# Side chains at the interface of a minibinder and an MmcQ/YjbR family protein

The starting design is a helical minibinder of 72 residues that lays its third helix, and the loop after it, against an MmcQ/YjbR family DNA-binding protein from Actinomycetota. All structures and outcomes here are computed predictions, and real binding may differ.

Target sequence: MSSDDDVRRLALALPETEERTAYGTPAFYVGKKMFARFHDQPGVLVCWRADLGEREALLQGEPEAFFTTPHYDGHPSVLVRLEAVSTARLGEVLQEAWRARATKRILRDADADADADTDTDTD

Starting binder sequence: QQQQAAAAGLTPAEAQRPLEYIKQEIEENPDADLEEIDDLLLMFEDVPRSVQRQQRLVIKRYLEAAARRRAQ

Predicted structure:
Amino acid sequence: MSSDDDVRRLALALPETEERTAYGTPAFYVGKKMFARFHDQPGVLVCWRADLGEREALLQGEPEAFFTTPHYDGHPSVLVRLEAVSTARLGEVLQEAWRARATKRILRDADADADADTDTDTD
Amino acid sequence: QQQQAAAAGLTPAEAQRPLEYIKQEIEENPDADLEEIDDLLLMFEDVPRSVQRQQRLVIKRYLEAAARRRAQ
């Protein structure tokens, strides 16, 4: 249920994120690090994971939405079928990819902003 | 080089394409690390992983040479 436009909206909302073209393919970078890109197959997104364990958890737990091919063996990434994920789930997957690739400074700044926004526990 | 490409079913030009692109990226970002290079190599799904492993060795030497030029 997600589209290429949903990917752009959700990814570009993340701190210090920009869309660049890498060898003719739209890709999303946090600083110098790619964390997601469109695949040549329409409706498919390549999305980084923090490690191979997170990759395997998605591949085994949600195989209708997340898959891979032999080309990506050993790489901490998953391919995402956009029409099989909700925009809420897509946002989570993109944020996790962004966190996996962001610098410590960017993570620290983002965590501080999130704490300030949710720091309303009054009792 | 040509033998590796022929064994993988690629023309010499197809096998050379990732090297040309990545060398340009290194010239624009000489501080790139090998992980960034691996991310770019992975985009070339029409190049077998065995060929990419050899391309990575060539690129690593190129990156090391670029680093030496910077340090003088």

On helix 3 of the binder, E35 and D39 form salt bridges with target K33 and R101, respectively. Further along, L42 and M43 rest against a target loop and strands, while E45, just past the helix, hydrogen bonds to target H39 and Y72. Binder R17, Y21 and F44 gather around target Y23.

Each design is made from the running best, initially this starting sequence. Residues belong to the binder unless marked as the target's.

## The end of helix 3 and its loop

The first design carries M43A, shortening a methionine that lies across target A22, T25 and R37. Swapped into the running best, the change is predicted to impair binding. Alanine keeps only the contact with target R37, which suggests that methionine's length is needed to cover this surface. M43 stays.

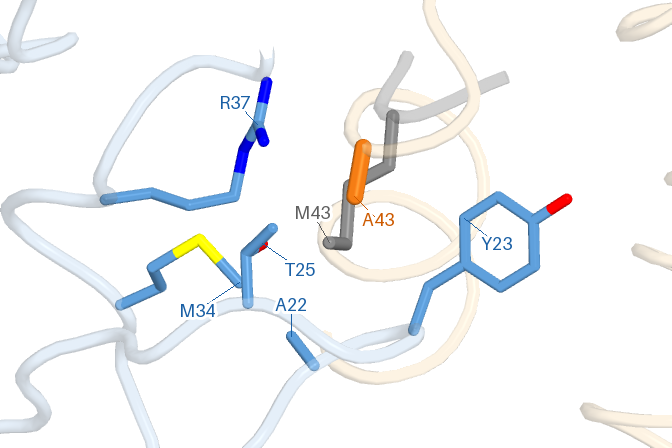
M43A beside target A22, T25 and R37, with the old side chain in gray, the new one in orange and target residues in blue. Here and below, any dashes link polar atoms that lie close in one sampled model; only those that persist from model to model count as bonds in the text.

L42E replaces a leucine that nestles against target H71, Y72 and H75 and hydrogen bonds through its backbone to that same H71. Predicted binding drops sharply, and the binder can no longer be placed reliably. A carboxylate probably pays heavily for shedding water among these rings, where leucine offers a nonpolar surface. The change is set aside.

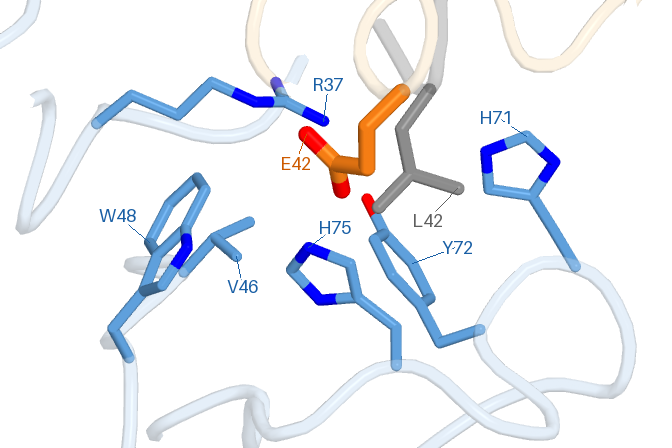
L42E with target W48, H71, Y72 and H75.

The next design pairs L42W, at the same site, with E45W, which replaces the glutamate lying against target H39, H71 and Y72. The variant shows greatly reduced binding in the prediction and is dropped. No dependable bound arrangement emerges. Two indole rings may crowd the target loop, although their separate effects are unknown.

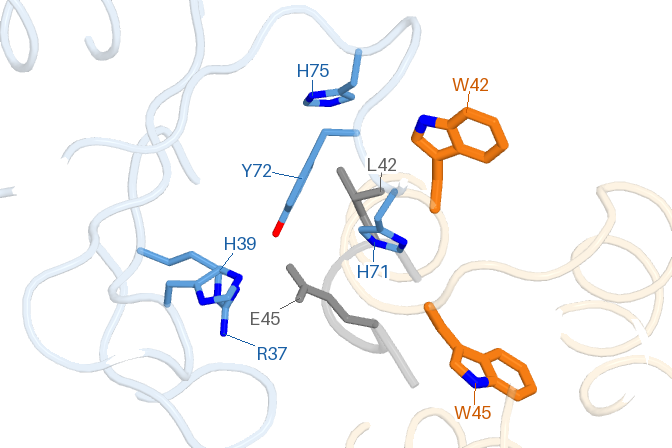
L42W and E45W with target H39, H71, Y72 and H75.

## Helix 4 and the acidic contacts

Q52L exchanges a helix 4 glutamine that only grazes target H71 for leucine. It is expected to improve binding greatly, and this design becomes the running best. Leucine also just grazes the histidine, so direct contact does not explain the gain. Elsewhere, E36 gains a salt bridge with target K32, and R49 a hydrogen bond to the backbone of target D73. Leucine favors helices and may settle helix 4 in a way that positions other side chains better.

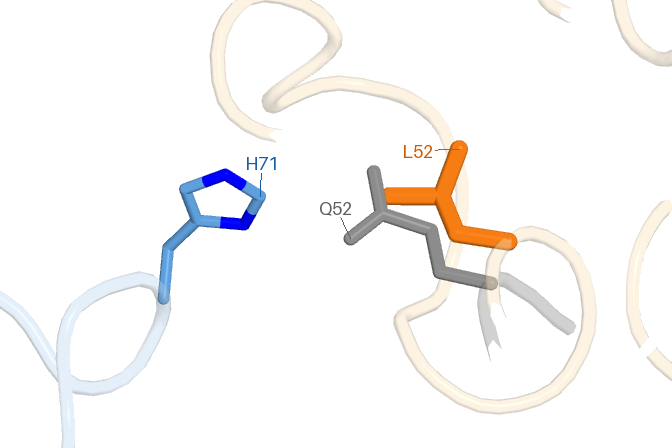
Q52L near target H71.

E35W and D39L together remove two acids. In the running best, E35 pairs with target K33 and R101, while D39 pairs with target R101 and touches target M34 and W48. Introduced together, the changes severely impair modelled binding and leave the binder's position uncertain. Hydrophobic side chains cannot balance the target's positive charges, a likely cause that cannot be assigned to either change alone. Both acids stay.

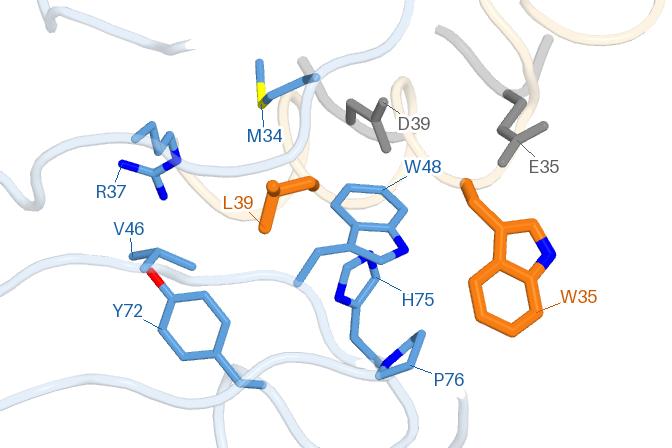
E35W and D39L with target M34, R37, W48 and H75.

E45Y puts an aromatic ring in place of the glutamate that hydrogen bonds to target H39 and Y72, and E64R reverses a helix 4 charge with no lasting target contact. Given both, computed binding falls steeply, with no trustworthy complex to inspect. Tyrosine may be unable to reproduce the glutamate's hydrogen bond geometry, though an indirect effect of E64R is possible. Neither is kept.

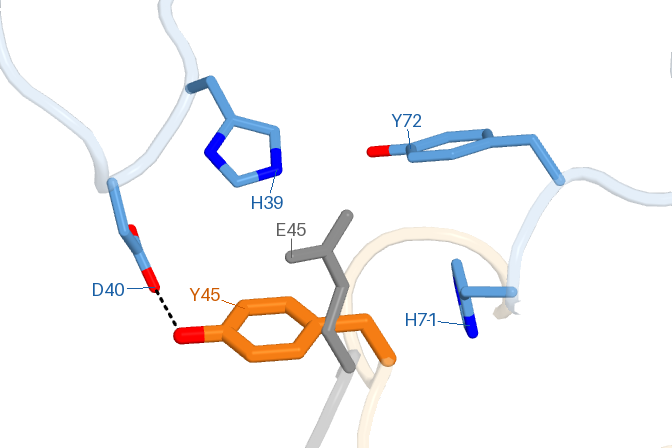
E45Y with target H39, D40, H71 and Y72.

## Around target Y23 and the nearby strands

Y21R and F44I replace two aromatic residues that lean on target Y23, with Y21 also hydrogen bonding to its backbone. The variant shows far weaker predicted binding and is discarded. Its placement is unresolved, but a reasonable inference is that the target tyrosine benefits from at least one of these neighboring rings.

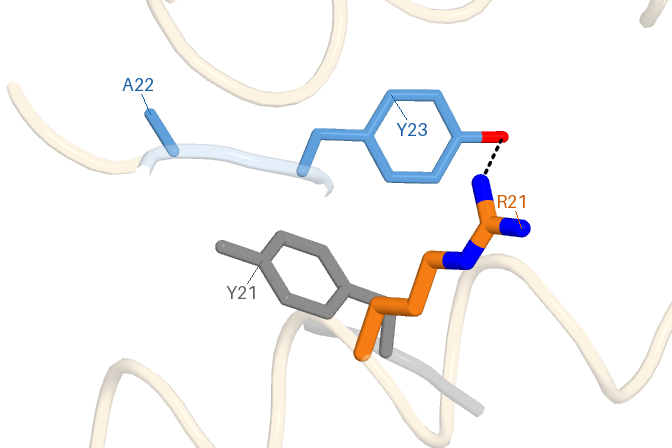
Y21R beside target A22 and Y23.

P18M alters a helix 2 residue with no regular target contact, and M43I alters the methionine that now spans target A22, Y23, T25 and R37. The pair is expected to weaken binding and is not carried forward. Isoleucine keeps the other contacts but misses target T25, and the salt bridge from E36 to target K32 disappears. As with alanine, a shorter reach may be responsible, although P18M could contribute.

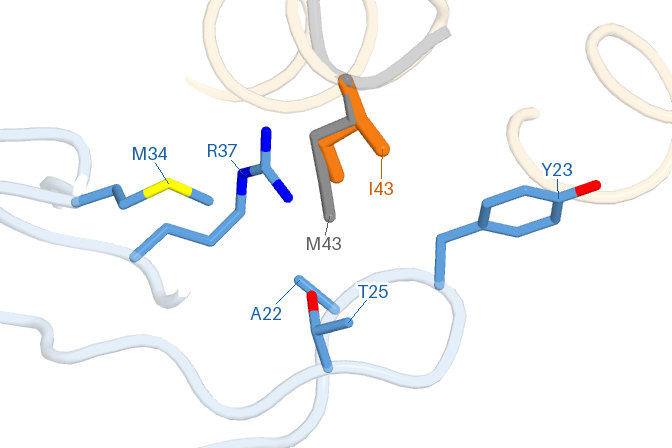
M43I with target A22, Y23, T25 and R37.

D39E lengthens the acid that meets target M34, W48 and R101, while L52F enlarges the leucine at the edge of target H71. Placed in the running best, these changes are predicted to impair binding severely, and no reliable complex results. Keeping charge and hydrophobic character is evidently not enough here. The longer acid may misalign its salt bridge, or the ring may disturb helix 4. D39 and L52 remain.

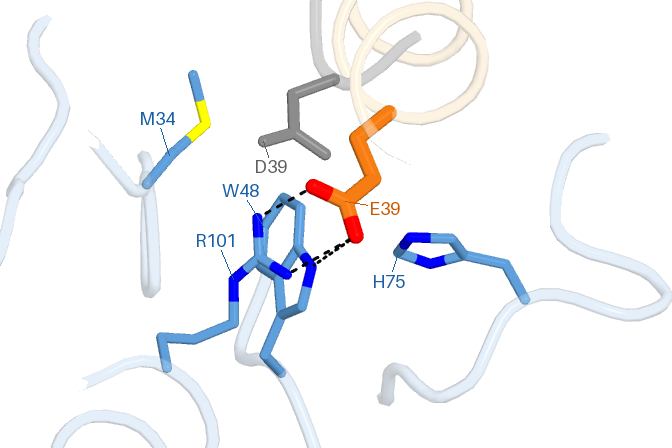
D39E with target M34, W48, H75 and R101.

M43E puts a charge where methionine covers target A22, Y23, T25 and R37, and D46N neutralizes a loop residue with no consistent target partner. Modelled binding drops a long way, so the running best stands. The binder finds no convincing position. Although target R37 might seem to invite an acid, the result fits a surface that prefers nonpolar contact, with the role of D46N unresolved.

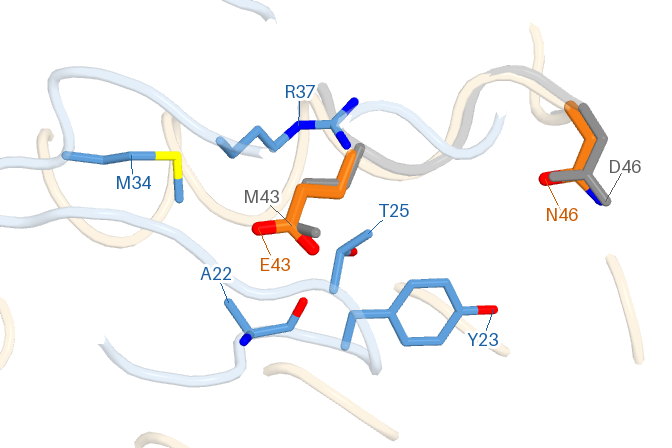
M43E and D46N with target A22, Y23, T25 and R37.

## The binder loop and the flanking helices

E45V, on its own, replaces the glutamate that touches target H71 and hydrogen bonds to target H39 and Y72. The variant shows reduced computed binding and is set aside. Valine touches only target H71, and M43 slips away from target T25. Glutamate's reach and hydrogen bonding both appear useful, and a short, branched hydrocarbon supplies neither.

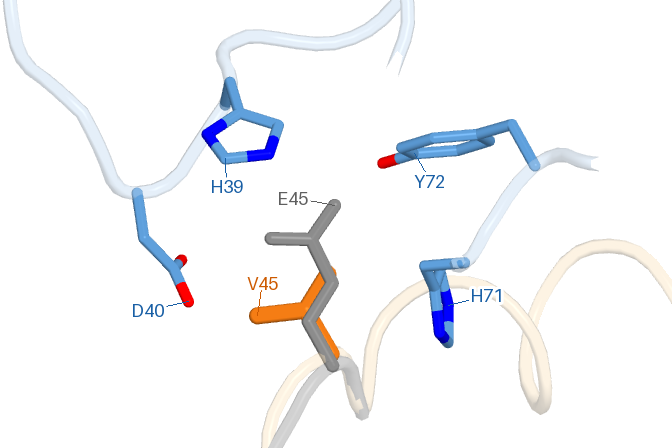
E45V with target H39, H71 and Y72.

E20R on helix 2 and I59L on helix 4 alter residues that make no sustained contact with the target. Together they are expected to improve binding, and both join Q52L in the running best. Neither new side chain engages the target steadily. R17 regains a hydrogen bond to target Y23, seen in the starting design, while D31 and E36 lose their contacts with target K32. These shifts do not clearly explain the gain, which may come from altered charge or internal packing and cannot be credited to one change.

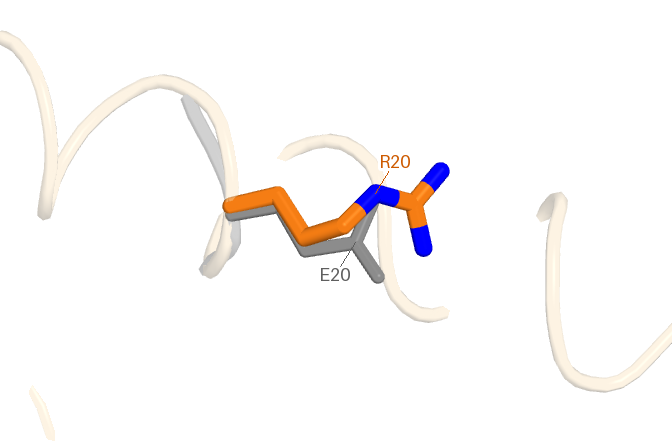
E20R, with no target residue close enough to be drawn.

A15V adds bulk at another helix 2 position without a steady target partner. Swapped into the running best, it makes no appreciable difference to predicted binding. Valine likewise stays out of the interface, which probably explains the tolerance. The running best keeps A15.

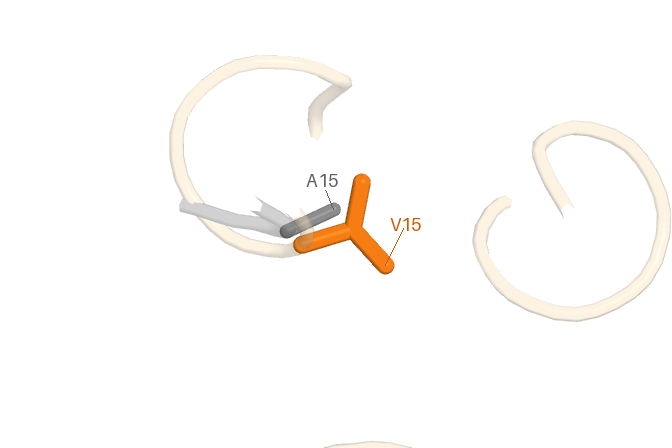
A15V, with no target residue near enough to show.

L42W and E45W now return in the updated background, where L42 still meets target H71, Y72 and H75. E45 touches target H39, H71 and Y72, hydrogen bonding only to the first. Given the two tryptophans, predicted binding again plunges, and the binder has no well-defined placement. The intervening changes apparently do nothing to make room for so much bulk, and the pair is dropped.

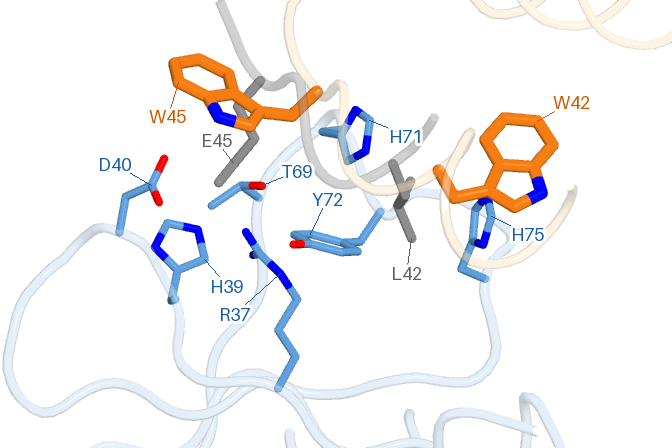
L42W and E45W with target H39, T69, H71, Y72 and H75.

F44Y adds a hydroxyl to the ring resting on target Y23, and E45T shortens the side chain that hydrogen bonds to target H39. The variant shows much poorer modelled binding, without a credible bound structure, and is not kept. Threonine may fall short as valine does. Since the similarly sized valine cost less, the added hydroxyl may also matter, though the backgrounds differ.

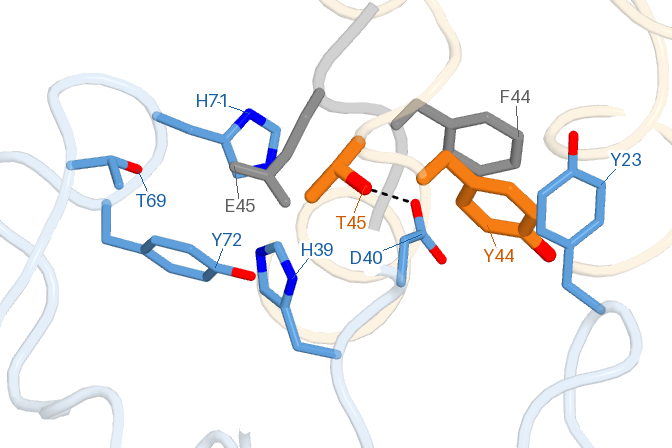
F44Y and E45T with target Y23, H39, H71 and Y72.

## Helices 2 and 3 together

R17Y replaces the arginine that hydrogen bonds to target Y23, and D39N neutralizes the aspartate that sits against target W48 and pairs with target R101. The combination is expected to weaken binding greatly and is rejected. Y17 touches target Y23 without the hydrogen bond, N39 keeps target W48 but loses the salt bridge, and M43 leaves target T25. E36 picks up a salt bridge to target R101, apparently without making up the loss. The charge at position 39 probably matters, though R17Y may share the blame.

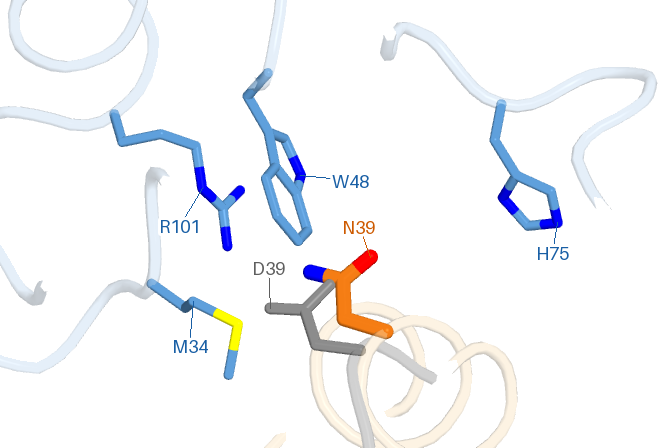
D39N with target M34, W48, H75 and R101.

E25Y, at a helix 2 position with no stable target contact, accompanies M43A, which again trims the methionine spanning target A22, Y23, T25 and R37. Built into the running best, the changes impair computed binding, and neither is retained. Y25 hydrogen bonds to target R20 and touches target Y23, but A43 reaches only target R37. Among other shifts, R17 loses its hydrogen bond to target Y23, D39 leaves target W48, and E45 pairs with target R37 while nearing the like charge of target D40. The new contacts seem not to offset the loss of methionine, which was also costly alone.

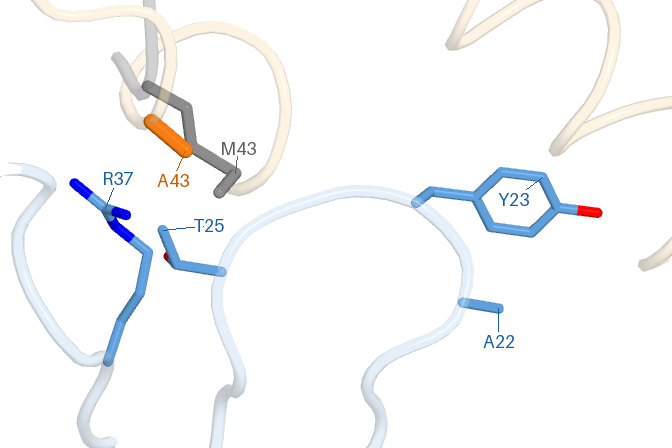
M43A with target A22, Y23, T25 and R37.

## The target loop around H71

E45G removes the side chain that meets target H39, H71 and Y72. With it comes R49Q, shortening an arginine that lies on target H71 and hydrogen bonds to the backbone of target P70 and D73. Predicted binding drops, and the running best is unchanged. Glycine only brushes target H71, while glutamine hydrogen bonds to that histidine's side chain and backbone. These bonds probably do not replace the wider reach of the original pair.

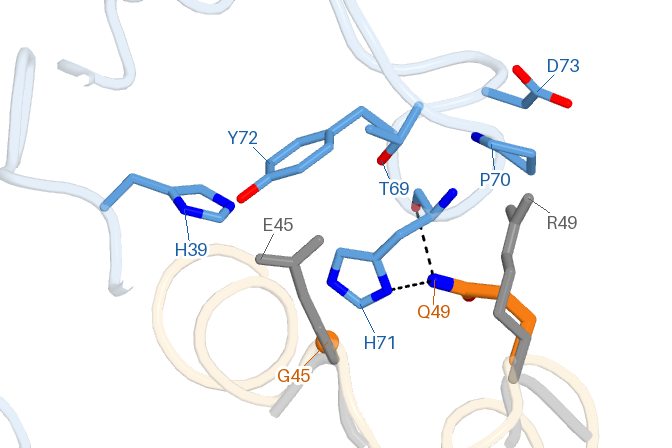
E45G and R49Q with target H39, P70, H71, Y72 and D73.

## The interface as a whole

The best design of the series carries E20R, Q52L and I59L. It is predicted to bind far better than the starting design, and its interface is modelled with confidence.

Final binder sequence: QQQQAAAAGLTPAEAQRPLRYIKQEIEENPDADLEEIDDLLLMFEDVPRSVLRQQRLVLKRYLEAAARRRAQ

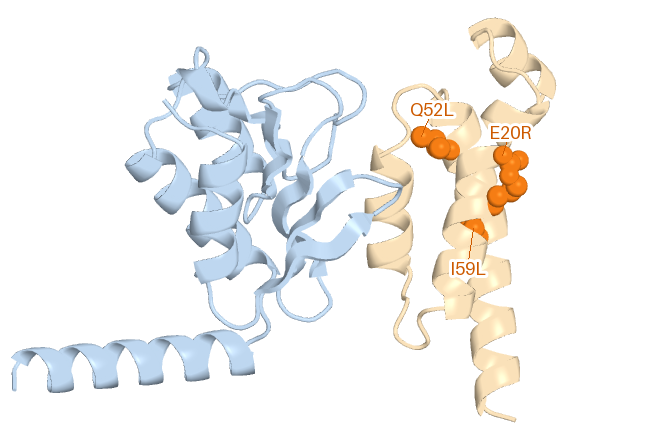
The final complex, with the target in pale blue, the binder in pale orange and side chains that differ from the start as orange spheres.

The predictions favor a nonpolar center with polar contacts on either side. Single changes give the clearest support to leucine at position 42 against target H71, Y72 and H75, a long, flexible methionine at 43 reaching target T25, and glutamate at 45 hydrogen bonding to target H39. They also favor leucine over glutamine at 52, although it hardly meets the target.

Paired changes suggest, less directly, keeping E35 and the short acid D39 opposite the positive patch of target K33 and R101. They likewise support R17 and the rings of Y21 and F44 around target Y23, and the long R49 reaching the backbone of target P70 and D73. Away from the interface, binder R20 and L59 are favored as a pair.

The predictions argue against an acid at 42 or 43, a shorter side chain at 43 or 45, bulky aromatic rings at 42 and 45, and loss of the charge at 39. For this target, they favor preserving the central contacts and varying the helix positions around them.